# A nanobody interface with a cyanobacterial DUF1330 protein

The target is a DUF1330 domain-containing protein from Cyanobacteriota, or possibly one domain of it: MDAQYSLSVCAIEARPWVIVLIQPNAQRSDLVRFRNRQDAQDHLRALQRFMPKTQFELVFDPPAQLSLD

The starting binder is a 124-residue nanobody: QVQLQESGGGLVQPGGSLRLSCAASGFTSRYTIMSWVRQAPGEGREWVSGILEVLGIIDYADSVKGRFTIARDNVKNTLYLLMDSLKSDDTAVYYCAKLDIFGSSSDPSRLISWGQGTQVTVSS

The predicted pose of the binder on its target:
Amino acid sequence: MDAQYSLSVCAIEARPWVIVLIQPNAQRSDLVRFRNRQDAQDHLRALQRFMPKTQFELVFDPPAQLSLD
Amino acid sequence: QVQLQESGGGLVQPGGSLRLSCAASGFTSRYTIMSWVRQAPGEGREWVSGILEVLGIIDYADSVKGRFTIARDNVKNTLYLLMDSLKSDDTAVYYCAKLDIFGSSSDPSRLISWGQGTQVTVSS
């Protein structure tokens, strides 16, 4: 119970879904993070519609503590 | 809540010029993407141009590149579209749109805002 509660709190605070922008010089800019994958995907689709020639990508980048089992 | 109002549309001859304005009420930042999208009669919406000022990125659809210029005045919260060398194919309702990069999905109305549009008609 306590371990499950602790993992649930840790997962809620994490925002592992990152939208990144990749510039032509290969420079990466982390734009925004999300807790929920679907919210990140919806945001990505909107970004691509509003700046369709810009390379936006969705990356899964969890904090190391999300892998504590 | 941000409201957008376009103006500057009208009737112009081919080869003519127009400047569209989009006044934003409420807060916008350098992290807001602002775009122009147009819709010709009986067609879907077509992206025209967008600006992400914080990274210095400005893009244009191939059909308007070299003829249209997007500009943003952050002091006046106003987006412009300078249109030169207008063609009949440019006839459409032009919409201003705003996307807040840091917007929350829990309030979708804060993620994307659209103006009501301004008519541009290019005919001889």

Numbering is sequential along each chain and follows no antibody scheme. The structures and binding effects described here, however plausible, are computed rather than measured.

The site on the target combines a helical face bearing His43, Ala46, Leu47 and Phe50, a loop from Met51 to Thr54, and strand residues including Leu21, Leu31 and Val32. The starting nanobody surrounds target Phe50 with CDR1, CDR3 and framework residues. Its CDR3 covers the helix, while CDR2 reaches the strands and loop. Each variant is made from and compared with the running best, initially this starting design.

## The helical face and adjoining loop

The first variant changes aspartate 59 to valine, leucine 99 to lysine and isoleucine 112 to tyrosine. Predicted binding is severely impaired. Binder Leu99 originally rests against target Ala46, Leu47 and Phe50, a nonpolar patch that plausibly suits a charged lysine poorly. The variant has no reliable modelled placement, however, and either accompanying swap may contribute.

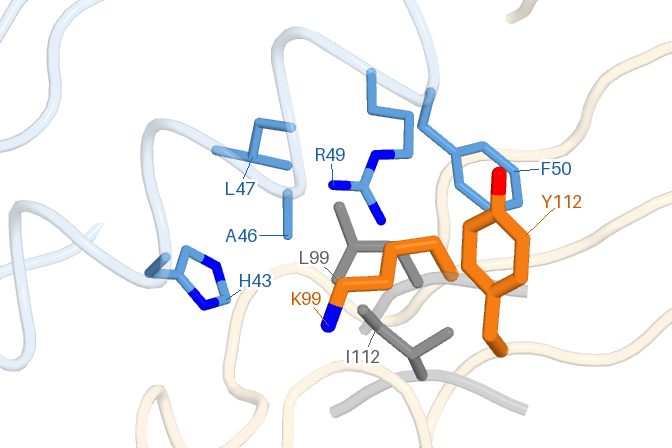
Leucine 99 to lysine and isoleucine 112 to tyrosine near target Ala46, Leu47 and Phe50, with old side chains gray, new ones orange and target residues blue. Each close-up shows one of several predicted models, with close polar atoms joined by dashes; only those that persist from model to model count as bonds in the text.

Following swaps of aspartate 59 to tryptophan, isoleucine 101 to serine and phenylalanine 102 to glutamine, computed binding is greatly reduced. In the running best, binder Ile101 and Phe102 both lie against target Val32. Polar replacements may weaken that hydrophobic contact, although their positions are uncertain.

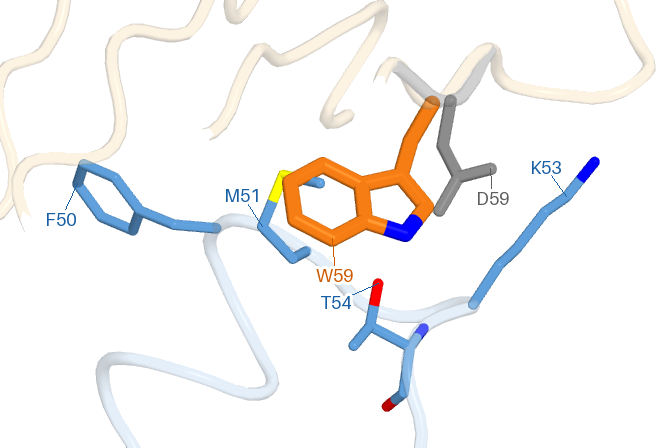
Aspartate 59 to tryptophan, overlaid on the earlier pose near target Met51, Lys53 and Thr54.

Changing serine 35 to tyrosine and glycine 50 to glutamate is predicted to be highly detrimental. Binder Ser35 hydrogen-bonds to the backbone of target Phe50, and binder Gly50 grazes target Phe50 and Met51. No dependable complex emerges, but larger side chains could obstruct this close approach.

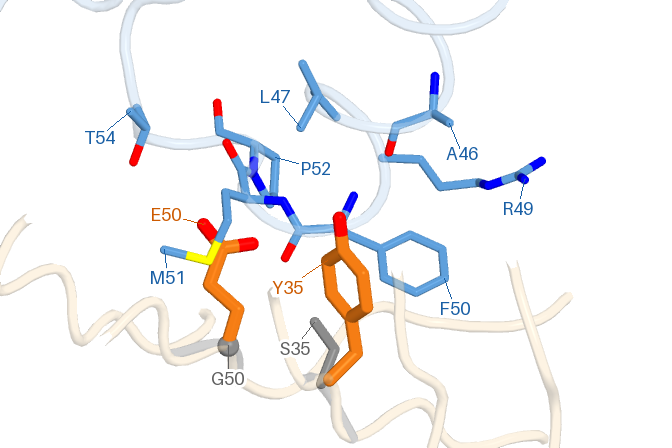
Serine 35 to tyrosine and glycine 50 to glutamate, overlaid on the earlier pose around target Phe50, Met51 and Pro52.

With glycine 50 to leucine, isoleucine 101 to valine and phenylalanine 102 to tyrosine, modelled binding is strongly impaired. The CDR3 swaps beside target Val32 are chemically modest, whereas leucine adds a whole side chain near target Met51. Crowding is a reasonable inference, though the new geometry is unresolved.

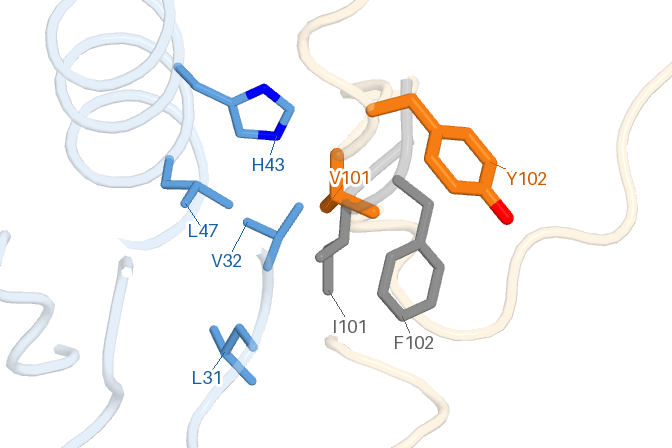
Isoleucine 101 to valine and phenylalanine 102 to tyrosine, overlaid on the earlier pose near target Leu31, Val32 and His43.

## The strand surface and its neighbours

After swaps of serine 35 to arginine, leucine 55 to isoleucine and aspartate 59 to isoleucine, expected binding is reduced. The original residues meet target Phe50, Leu21 and Lys53, respectively. Position 55 stays hydrophobic, but the variant gives up a compact hydrogen-bonding group and a negative charge beside a lysine. Either loss could matter, and the new contacts cannot be assigned.

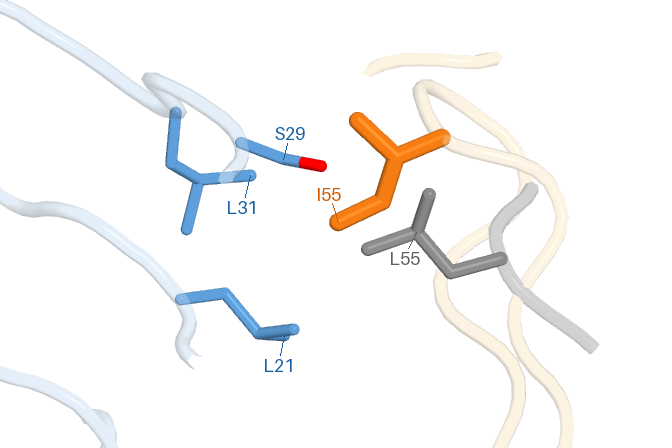
Leucine 55 to isoleucine beside target Leu21, Ser29 and Leu31.

The pairing of leucine 52 to serine with phenylalanine 102 to leucine is computed to be detrimental. Binder Leu52 lightly brushes target Leu21 and Met51, while binder Phe102 covers target Val32. Smaller replacements may leave this nonpolar surface less well covered, although the variant cannot be placed with confidence.

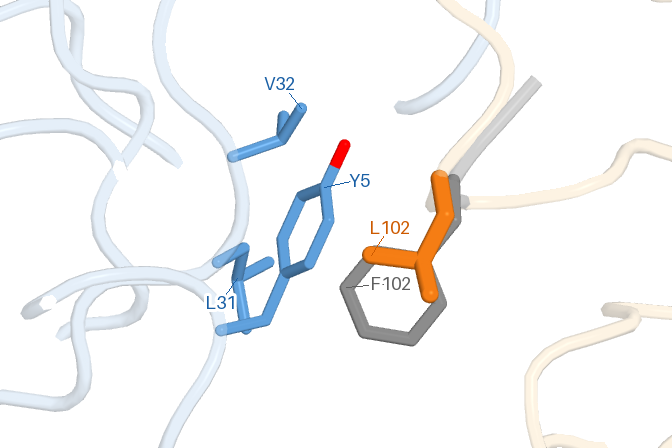
Phenylalanine 102 to leucine near target Tyr5, Leu31 and Val32.

## Around target Phe50 and Met51

Under swaps of isoleucine 33 to tyrosine, glycine 50 to arginine and glycine 103 to aspartate, predicted binding is badly impaired. Binder Ile33 sits against target Phe50 and Met51, and binder Gly103 skims target His43. All the replacements add bulk and polarity, which may be hard to accommodate; how the variant would sit is unclear.

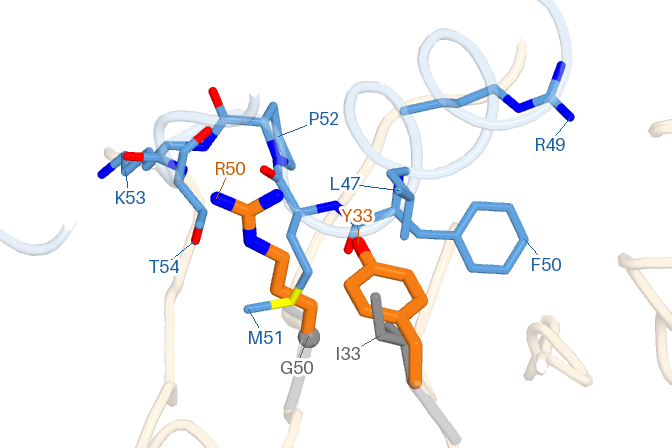
Isoleucine 33 to tyrosine and glycine 50 to arginine, overlaid on the earlier pose around target Phe50, Met51 and Pro52.

Following isoleucine 33 to methionine, aspartate 59 to tyrosine and aspartate 100 to asparagine, modelled binding falls sharply. These swaps reshape a contact with target Phe50 and Met51 and remove acidic groups near target Lys53 and His43. Poorer fit and lost charge complementarity are both possible, with no trustworthy structure to distinguish them.

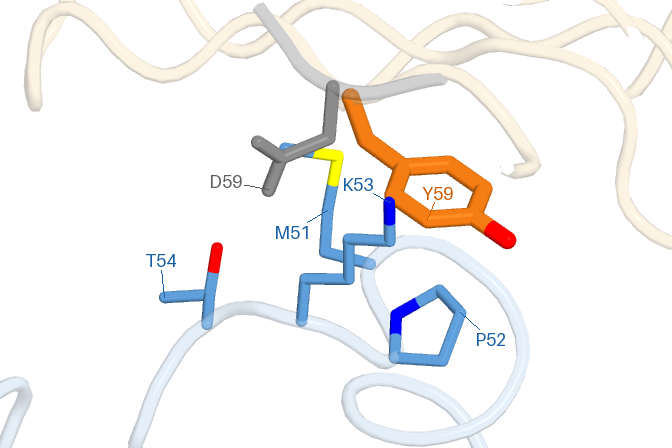
Aspartate 59 to tyrosine, overlaid on the earlier pose beside target Pro52, Lys53 and Thr54.

A variant carrying isoleucine 33 to phenylalanine and alanine 97 to tyrosine is predicted to be unfavorable. Both original residues already touch target Phe50, so added rings may overfill the space around it. Their actual arrangement remains undetermined.

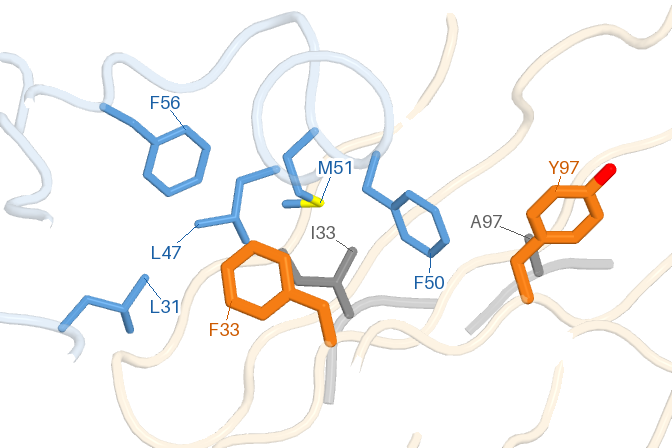
Isoleucine 33 to phenylalanine and alanine 97 to tyrosine near target Leu47, Phe50 and Met51.

With arginine 30 to lysine, leucine 52 to phenylalanine and isoleucine 57 to threonine, computed binding is roughly preserved. Binder position 30 has no persistent contact either way. The new Phe52 reaches target Leu31, while Thr57 keeps target Met51 but loses Leu21. Elsewhere, binder Ile101 loses its contact with target Val32 and its backbone hydrogen bond to His43, and binder Trp114 leaves target Phe50. Gains and losses appear to cancel, and the swaps are not kept.

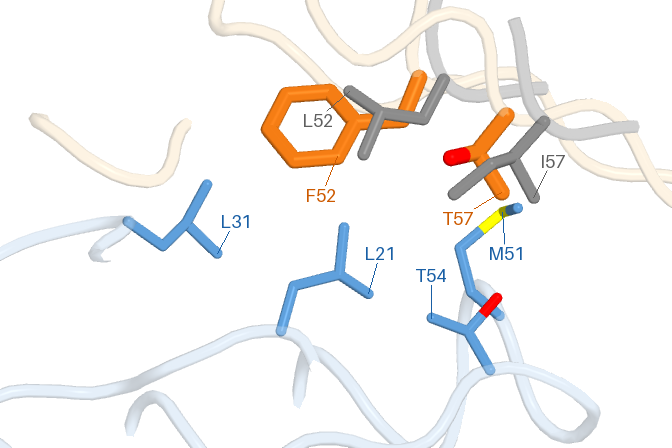
Isoleucine 57 to threonine and leucine 52 to phenylalanine near target Leu21, Leu31 and Met51.

## Across the helix and strands

After isoleucine 51 to valine, leucine 55 to methionine and leucine 99 to arginine, expected binding is reduced. The CDR2 swaps retain hydrophobic character near target Met51 and Leu21. Arginine, like lysine earlier, puts charge at a position facing the nonpolar part of the helix, a plausible liability that the uncertain structure cannot confirm.

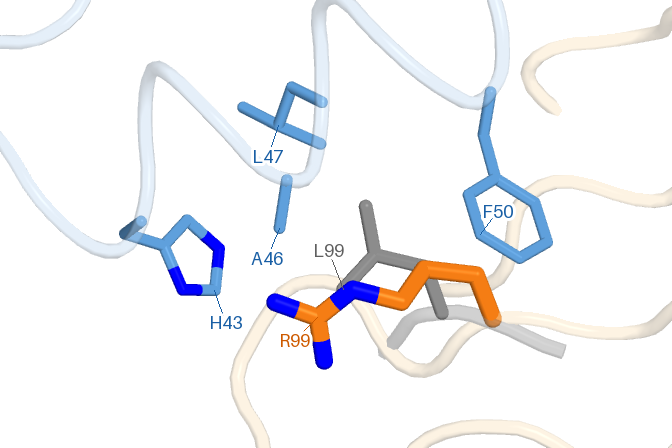
Leucine 99 to arginine beside target His43, Ala46, Leu47 and Phe50.

Swapping serine 35 to phenylalanine and leucine 99 to isoleucine is computed to be detrimental. Phenylalanine lacks the hydroxyl that bonds to the backbone of target Phe50, and isoleucine branches differently against the helix. Neither effect is isolated, and the model settles on no clear placement.

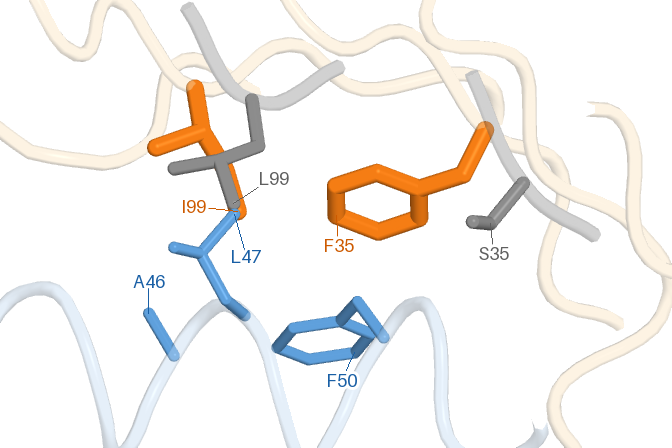
Leucine 99 to isoleucine and serine 35 to phenylalanine near target Ala46, Leu47 and Phe50.

Under serine 35 to tyrosine, isoleucine 57 to leucine and isoleucine 101 to methionine, predicted binding is severely impaired. The isoleucines, which meet target Leu21, Met51 and Val32 between them, receive hydrophobic replacements. The new contacts are unknown, but another large loss involving binder Tyr35 suggests limited room beside target Phe50.

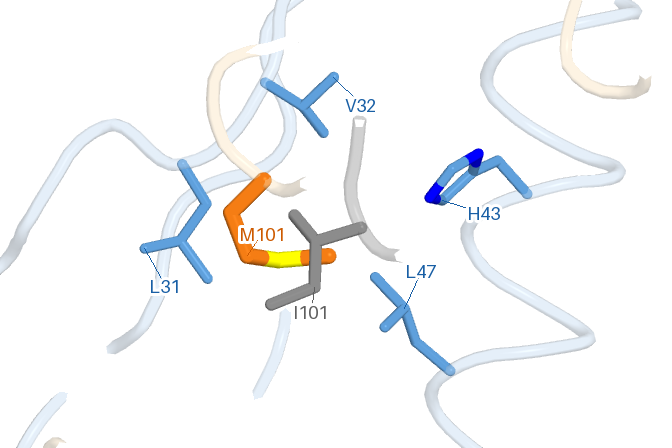
Isoleucine 101 to methionine among target Leu31, Val32, His43 and Leu47.

Following leucine 55 to phenylalanine and leucine 99 to phenylalanine, modelled binding is greatly enhanced. Binder Phe55 keeps target Leu21, extends to Ser29 and Leu31, and hydrogen-bonds through its own backbone to target Gln23. Binder Phe99 retains target Ala46, Leu47 and Phe50 and adds His43. Nearby, binder Ile101 gains target Leu47, and binder Pro108 gains target Asp42. The broad rings probably cover these surfaces more fully than leucine does, though their separate contributions are unknown. This variant becomes the running best.

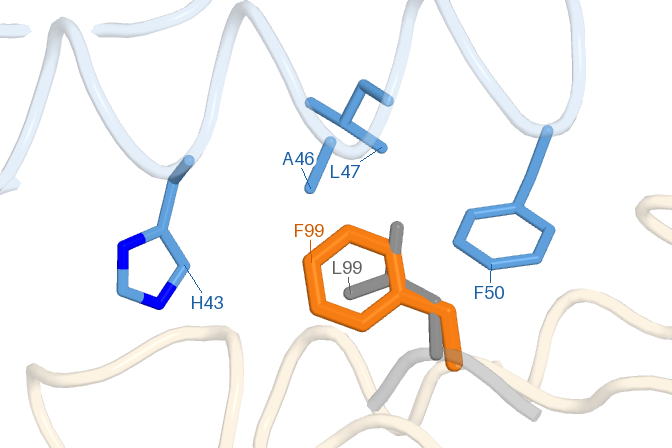
Leucine 99 to phenylalanine beside target His43, Ala46, Leu47 and Phe50.

## The flanks of the site

Changing threonine 32 to serine, serine 106 to glycine and proline 108 to leucine is predicted to be beneficial. Binder position 32 makes no lasting contact before or after, and Gly106 still grazes target Asp39 but no longer His43. Where binder Pro108 meets target Asp42 and His43, Leu108 meets Asp42 and Ala46. Hydrophobic contact with that alanine may help, as may altered CDR3 flexibility. All three swaps pass into the running best.

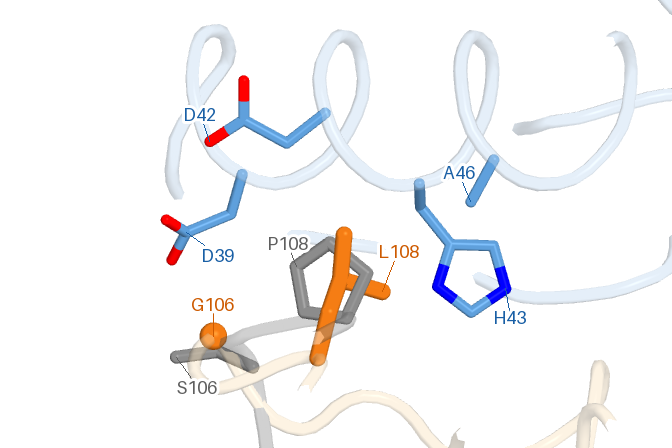
Proline 108 to leucine and serine 106 to glycine near target Asp39, Asp42, His43 and Ala46.

With glycine 50 to serine, phenylalanine 102 to tyrosine and leucine 111 to aspartate, computed binding is essentially preserved. Binder Ser50 gains a hydrogen bond to the backbone of target Phe50 as binder Ser35 loses its own, apparently an even exchange. Binder Tyr102 rests on target Leu31, as Phe102 now does in the running best, and binder position 111 stays only marginally in touch with target His43. The swaps are not carried forward.

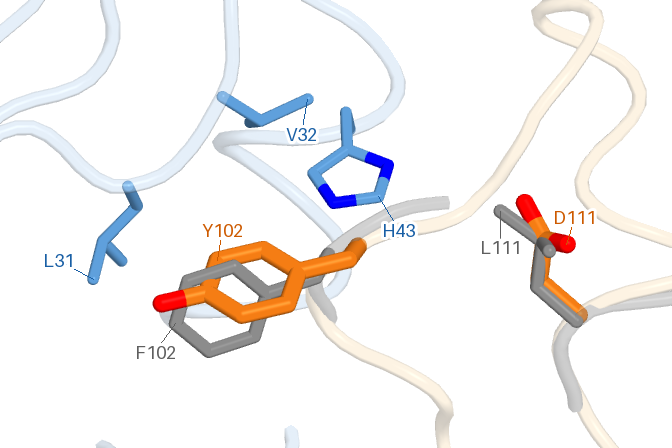
Phenylalanine 102 to tyrosine and leucine 111 to aspartate near target Leu31, Val32 and His43.

After isoleucine 57 to glutamate and aspartate 59 to leucine, expected binding is greatly reduced. The nanobody adopts a different pose. Its Glu57 finds no stable partner in place of target Leu21 and Met51, and its Leu59 meets target Leu31 instead of Lys53. Reversing the hydrophobic and acidic character of these positions probably mismatches the original surface.

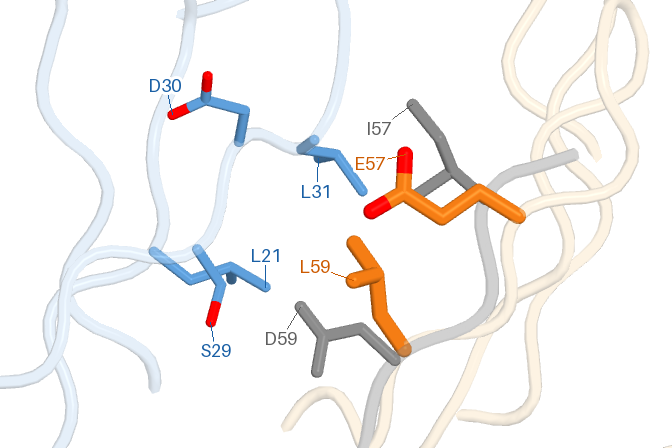
Aspartate 59 to leucine and isoleucine 57 to glutamate near target Leu21, Ser29 and Leu31, with the old binder overlaid on the new pose.

## The interface as a whole

The overall best design carries threonine 32 to serine, leucine 55 to phenylalanine, leucine 99 to phenylalanine, serine 106 to glycine and proline 108 to leucine. It is predicted to bind far better than the start, with moderate confidence in the modelled interface.

Its sequence is: QVQLQESGGGLVQPGGSLRLSCAASGFTSRYSIMSWVRQAPGEGREWVSGILEVFGIIDYADSVKGRFTIARDNVKNTLYLLMDSLKSDDTAVYYCAKFDIFGSSGDLSRLISWGQGTQVTVSS

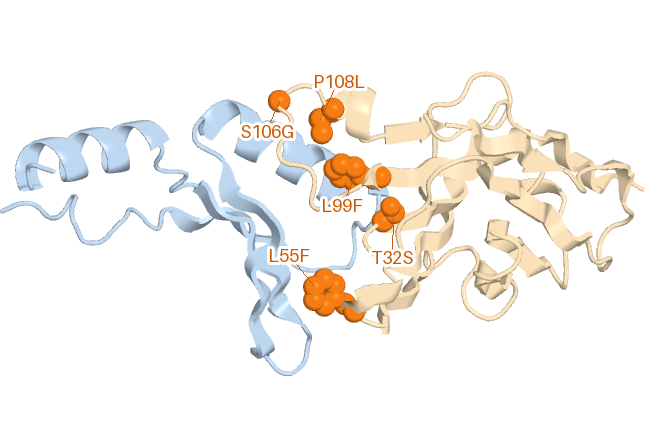
The final complex, with the target pale blue, the binder pale orange and side chains that differ from the start shown as orange spheres.

The predictions favor broad hydrophobic coverage of the target's helix and strands. On the binder, this means aromatic rings at 55 and 99, supported as a pair, aliphatic side chains at 33, 57, 101, 108 and 112, and phenylalanine or tyrosine at 102. Around target Phe50 they favor small binder residues, namely Ser35, Ala97 and glycine or serine at 50, alongside framework Trp47 and Trp114. Target Lys53 is met by binder Asp59, the backbone of Tyr60 and a salt bridge from Asp62.

They disfavor bulk at binder positions 35 and 50, rings at 33, positive charge at 99, negative charge at 57 and hydrophobic replacements for Asp59. Because every variant combines swaps, these preferences are inferences from the series rather than isolated effects.